Client: My target is a DUF2441 domain-containing protein from Lysinibacillus, with this sequence: MNRVRNRKFLHVNKIDSKNNKLLNVGEKIKFGDDFNPYRNSYEYGNVSLEDNVGSLIKAVTLYWHFTLETIFEEERIKINPELPSRLKCIWLTDKECLSYWYKQLSQADVKLQTVELDVTGKILKCDAHWVELQPSPLELVRENAQQYWNGVIKCEYKIEYLFEGNIEVSSIFQ

The starting design is a 69-residue minibinder: SFADALLARMKSKGLTSVTARQFGDALDEVEEEFVEAGEMESIEEEFESDDEEKRLLAMAFFNRLSLEN

Here is the predicted structure of the unmutated complex.
């Protein structure tokens, strides 16, 4: 984990009908005090029970994501509670990993906005390889979480940065 | 089946939708019923099912059991 001041990073901002939030140059935001929208989506998200197969698959998928993130947070606290939390961070990227993350976030009916941010705060370089698990034994999830929080890099094109602190939008790309 | 029992449990609680926590609570309750009834073999058989939904549910169940053991 490093502390940084006035460092430039990239961010792929997801614009959807629920959060329709365009970022504008000069906009200032602080992350790390409140839970982020990603955490709120799996914590408070609902799956309709329409008494069919699709409902169960969606519910299991939601539960898996919730379980995965719960285990990762538990392991973060055990390893170093001062590390940026996946529950409160903003995710940053760089020029090398931008195309991977842009592709991963692309979905039908979802618009993306790539921005450059000036950031001051706590940053952790992580490999998303460790969090990209199919449903698997929770002991394996904990082992992957330990690799993640210890900063083990296996797939350099899947690097993500967890950031808590102050951001300012310096540029917007289309 | 385990899938049917899980759906029935959630609906018996008056739920028309579930959060992850509510789903987990229902899963815990149905799991306990199947263990007490000695029906673990029927869950294990669903792991080999041709039905993807049944396989996913069985996998979620066994993941929890491996942690508890």
């Amino acid at each position: 984990m490093n502390r940084v001041r006035n460092r430039k990073f990239l961010h792929v901002n997801k614009i959807d009908s629920k959060n329709n939030k365009l970022l504008n140059v000069g906009e200032k935001i602080k992350f790390g005090d409140d839970f982020n929208p990603y955490r709120n989506s799996y914590e408070y998200g609902n799956v309709s029970l329409e008494d069919n197969v699709g409902s169960l698959i969606k519910a299991v998928t939601l539960y898996w994501h919730f379980t995965l993130e719960t285990i990762f947070e538990e392991e973060r606290i055990k390893i170093n509670p001062e590390l940026p939390s996946r529950l409160k961070c903003i995710w940053l990227t760089d020029k090398e990993c931008l195309s991977y993350w842009y592709k991963q976030l692309s979905q039908a009916d979802v618009k993306l906005q790539t921005v450059e941010l000036d950031v001051t705060g706590k940053i952790l370089k992580c490999d998303a390889h460790w969090v990209e698990l199919q449903p698997s034994p929770l002991e394996l999830v904990r082992e992957n979480a330990q690799q993640y929080w210890n900063g083990v890099i296996k797939c350099e094109y899947k690097i993500e940065y967890l950031f808590e602190g102050n951001i300012e939008v310096s540029s917007i790309f289309q | 089946s385990f899938a049917d029992a899980l759906l029935a449990r959630m609906k018996s609680k008056g739920l028309t939708s579930v959060t992850a926590r509510q789903f987990g609570d229902a899963l815990d309750e149905v799991e306990e019923e199947f263990v007490e009834a000695g029906e673990m073999e029927s869950i294990e058989e669903e792991f080999e099912s041709d039905d993807e939904e049944k396989r996913l549910l069985a996998m979620a169940f066994f993941n929890r059991l491996s942690l508890e053991n």

How does it sit?

Consultant: Every structure and binding outcome here is computed, with nothing measured. The binder's first helix rests against target L49 and L56, and the following loop pairs backbone to backbone with target V47 and L49. Its second helix covers target A59, V60, L62, Y63 and F66, with binder R21 forming a salt bridge to target E43. Its fourth helix runs from target L56 and I57 to the P135–L138 stretch.

Client: Does L57V, in the fourth helix, weaken binding?

Consultant: No, it is predicted to strengthen it. The leucine touches target L56 and V60, while valine touches only L56. Binder E53 gains target G54, and binder L65 makes a backbone hydrogen bond to target Y63, so the shorter side chain may let the helix settle differently. This mutant becomes the working design.

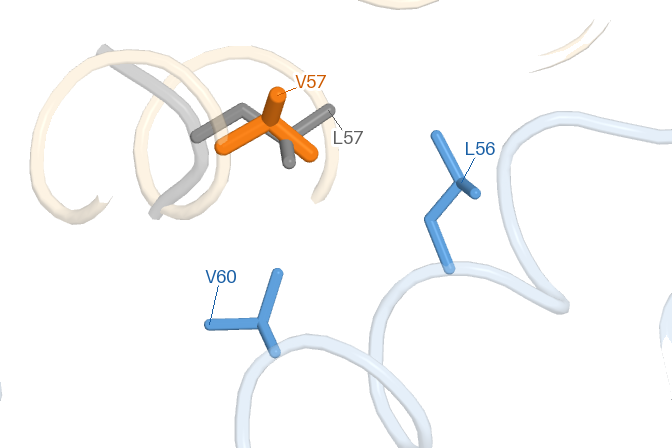
L57V beside target L56 and V60, with the old side chain gray, the new one orange and target residues blue. Only one of the repeated predictions is pictured each time, with dashes for its possible hydrogen bonds; some don't hold up in repeat predictions, and the text doesn't count them.

Client: I'm tempted to drop E68K. Would I miss a better binder?

Consultant: Yes, keep it; it is predicted to bind better. Neither residue, at the end of the fourth helix, touches the target steadily. Other contacts shift, with binder A60 gaining target Y63 and binder R64 losing it, but they don't clearly explain the improvement. E68K joins L57V in the working design.

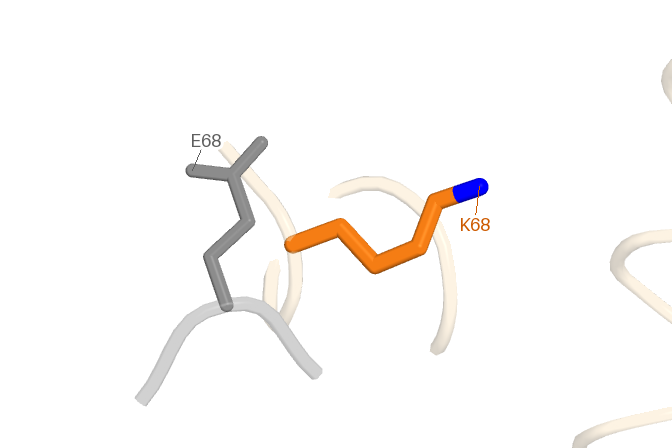
E68K, with the old binder laid onto the new pose and no target residue close enough to draw.

Client: How does the binder's L56V alter the interaction?

Consultant: The modelled interaction is diminished. Leucine reaches from the fourth helix to target P135, whereas valine meets target V60 instead, and binder A60 loses target Y63. Leucine's extra reach probably matters, and it stays.

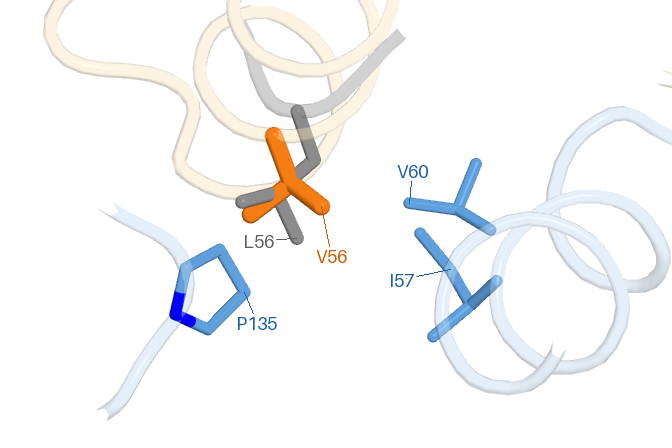
L56V with target I57, V60 and P135.

Client: Is L6R likely to gain or lose affinity?

Consultant: It is predicted to lose affinity. Neither side chain has a lasting target contact, yet binder M10, S17 and S66 lose target L49, N46 and L138, respectively, despite gains elsewhere. A charge in place of leucine may disturb the packing of the first helix.

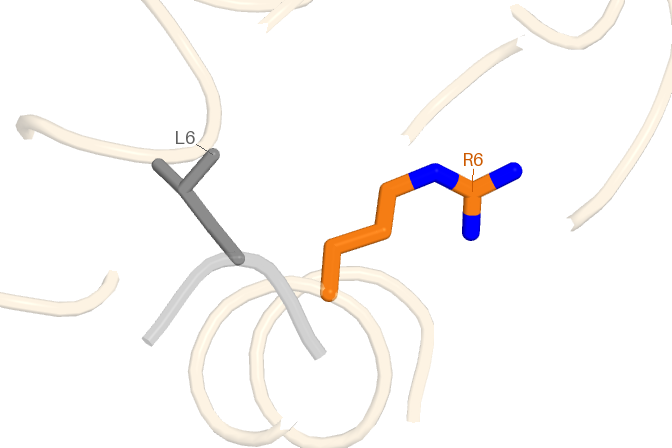
L6R, with the old binder laid onto the new pose and no target residue near enough to show.

Client: Does L27G damage binding?

Consultant: It does; predicted binding suffers badly. Leucine in the second helix lies against target Y63, and with glycine the binder cannot be placed reliably. Glycine removes a nonpolar side chain and tends to destabilize helices, and either could be responsible.

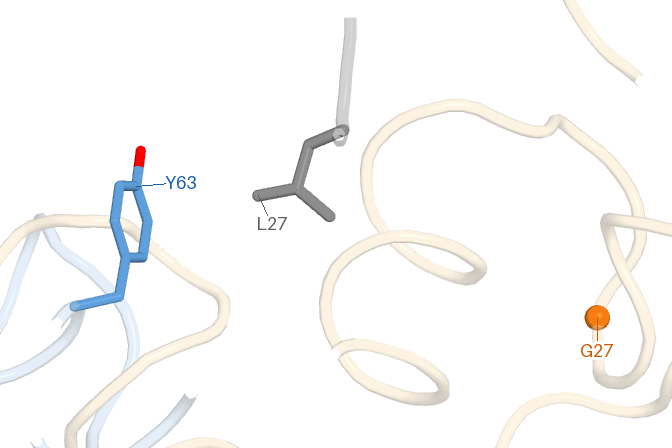
L27G near target Y63, with the mutant laid onto the earlier design's pose.

Client: Does M59F weaken binding?

Consultant: Yes, according to the prediction. Methionine in the fourth helix sits against target S136 and P137, but phenylalanine turns to target Y63, W64 and T67. Binder A60 loses target Y63, and binder M10 and S17 also lose contacts. The rigid ring finds new partners, apparently at the expense of the wider fit.

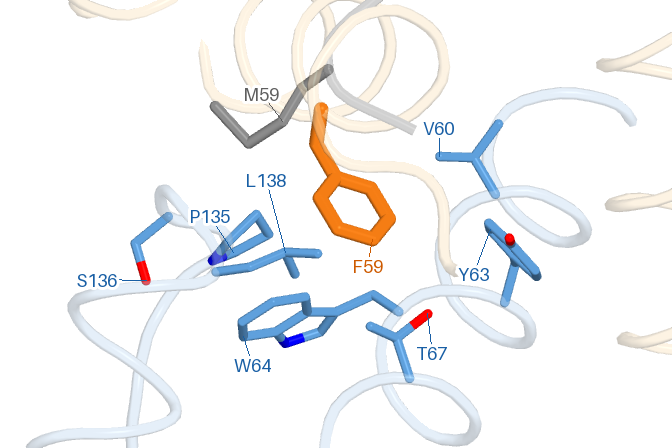
M59F among target V60, Y63, W64, T67, P135, S136 and L138.

Client: Would skipping F23L mean missing a better binder?

Consultant: No, it is expected to bind about the same. From the second helix, leucine covers target A59, V60 and Y63 just as phenylalanine does. That patch seems to need nonpolar bulk, with the ring optional. The working design keeps F23.

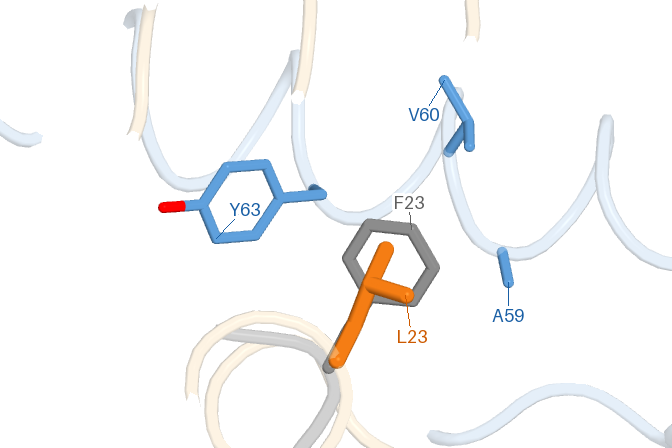
F23L against target A59, V60 and Y63.

Client: What does G24F do to the interaction?

Consultant: The computed interaction is greatly diminished. Glycine only grazes target Y63, while phenylalanine presses against Y63 and F66. Binder L27 loses Y63, and binder N63 and S66 lose their hold on target L138. The ring probably intrudes where the second helix needs to lie close.

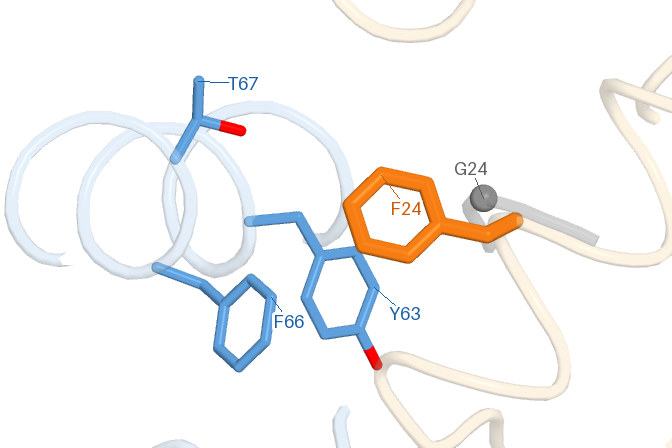
G24F with target Y63, F66 and T67.

Client: Should L27M gain or lose affinity?

Consultant: It is predicted to gain. Methionine keeps leucine's contact with target Y63. Binder E53 now touches target L56 and hydrogen-bonds to its backbone, and binder L56 gains target V60. Unlike glycine, methionine still covers the tyrosine, and its flexibility may allow a better fit than leucine. L27M enters the working design.

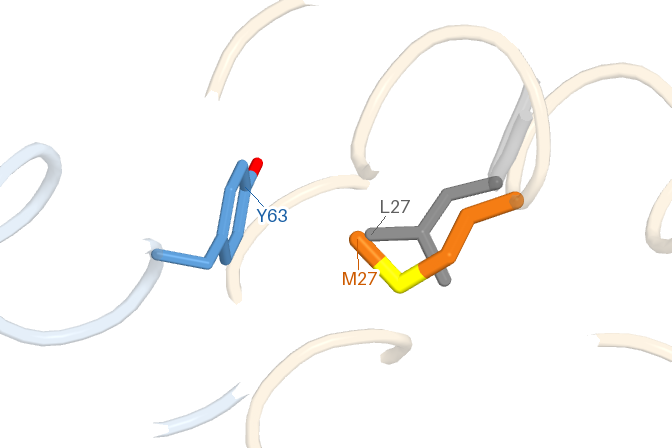
L27M beside target Y63.

Client: Does L7V harm binding?

Consultant: It doesn't; predicted binding is stable. Valine in the first helix still meets target L56, so a shorter nonpolar group seems sufficient. Binder F23 gains target L56, while binder S17 and E53 lose hydrogen bonds. The mutation is not carried forward.

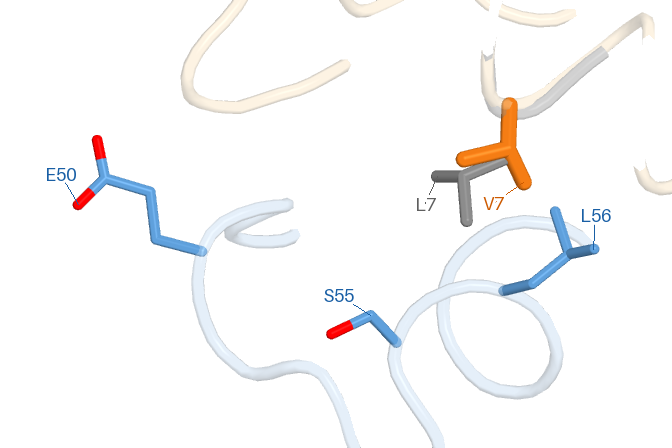
L7V near target E50, S55 and L56.

Client: And does L7M weaken it?

Consultant: No, binding looks unaffected in the prediction. Methionine keeps target L56 and extends to target L49 and S55, with the same hydrogen bonds lost as for valine. This site appears tolerant of nonpolar side chains of different lengths, and L7 stays.

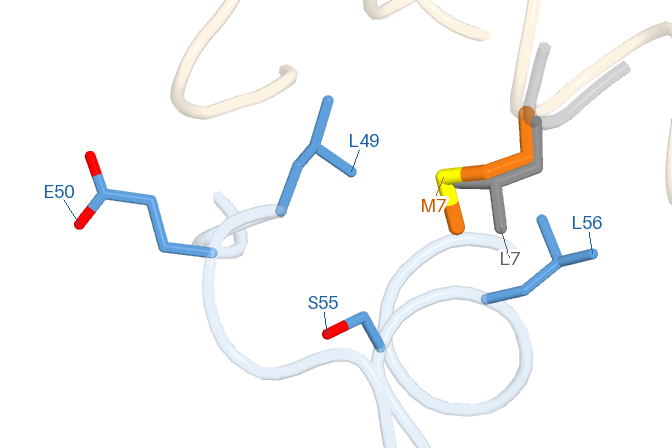
L7M with target L49, E50, S55 and L56.

Client: If I leave out S17T, do I miss a better binder?

Consultant: No, predicted binding is about the same. In the binder's loop, serine hydrogen-bonds to target N46, whereas threonine simply rests against target N46 and V47. The added packing may offset the bond, or the bond may contribute little. Serine stays.

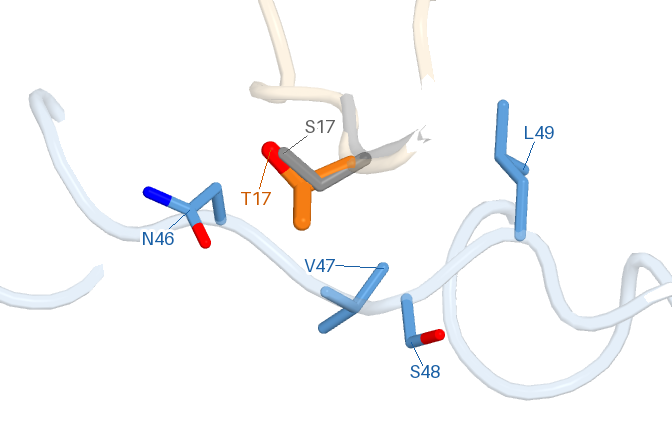
S17T beside target N46, V47, S48 and L49.

Client: How does V18A change the interaction?

Consultant: It is diminished in the model. Alanine preserves the loop's backbone hydrogen bond to target V47 but loses valine's contact with target L49. Binder E53 also lets go of target L56. Backbone pairing seems to need nonpolar packing alongside it, so valine remains.

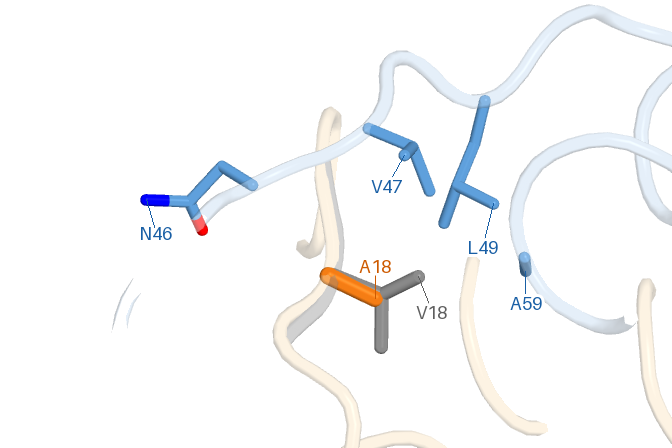
V18A with target N46, V47, L49 and A59.

Client: Is E53K likely to raise or lower affinity?

Consultant: Likely neither; predicted affinity holds. Lysine in the fourth helix still lies against target L56 and I57, though glutamate's hydrogen bond to the target backbone goes. Binder L7 moves from target L56 to N52. The carbon stretch common to both side chains may matter more than charge. E53 is retained.

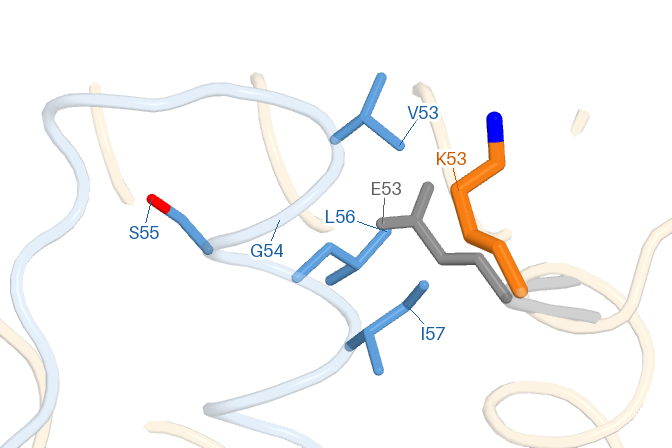
E53K along target V53, G54, S55, L56 and I57.

Client: Does S17E damage binding?

Consultant: It doesn't; modelled binding is steady. Glutamate touches target N46 without serine's hydrogen bond. Together with threonine, this suggests the bond is dispensable. The working design is unchanged.

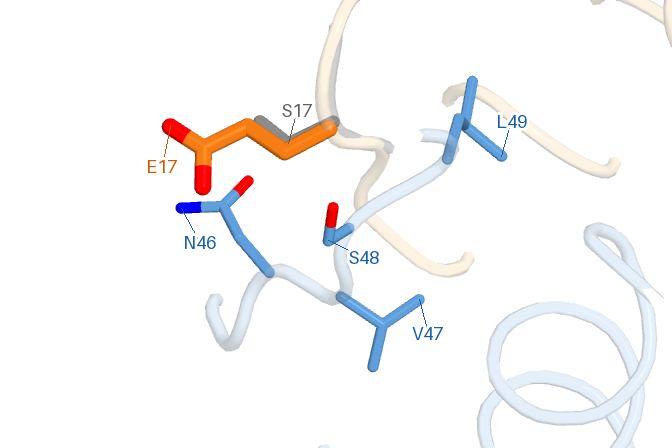
S17E beside target N46, V47, S48 and L49.

Client: Which design comes out best overall?

Consultant: The one carrying L27M, L57V and E68K, which has a confidently modelled interface and is predicted to bind far better than the start: SFADALLARMKSKGLTSVTARQFGDAMDEVEEEFVEAGEMESIEEEFESDDEEKRLVAMAFFNRLSLKN

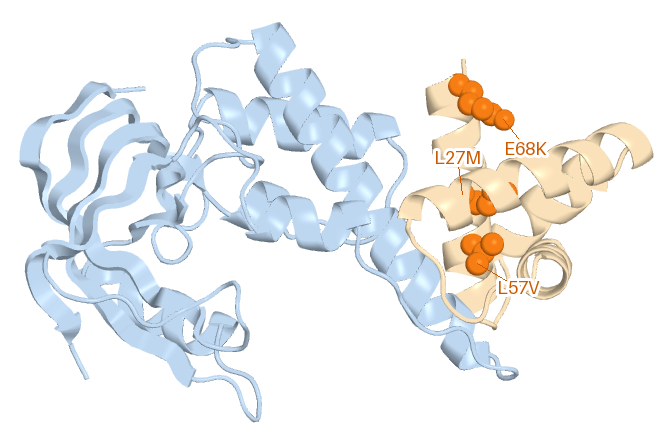
The final complex, with the target pale blue, the binder pale orange and side chains that differ from the start as orange spheres.

Client: So what does this target want from a binder?

Consultant: The predictions favor a close nonpolar fit around target Y63 and V60. On the binder, that means phenylalanine or leucine at 23, glycine over a bulky ring at 24, and methionine ahead of leucine at 27. In the fourth helix they favor leucine at 56 and methionine at 59, reaching target P135–P137, with the smaller valine at 57. The binder's loop keeps its backbone pairing, with valine at 18 against target L49.

Binder positions 7, 17 and 53 tolerate the mutations tried. Away from the interface, leucine is preferred to arginine at 6, and lysine to glutamate at 68. The predictions argue most strongly against glycine at 27 and phenylalanine at 24, and also against a ring at 59 or shortening the side chains at 18 and 56.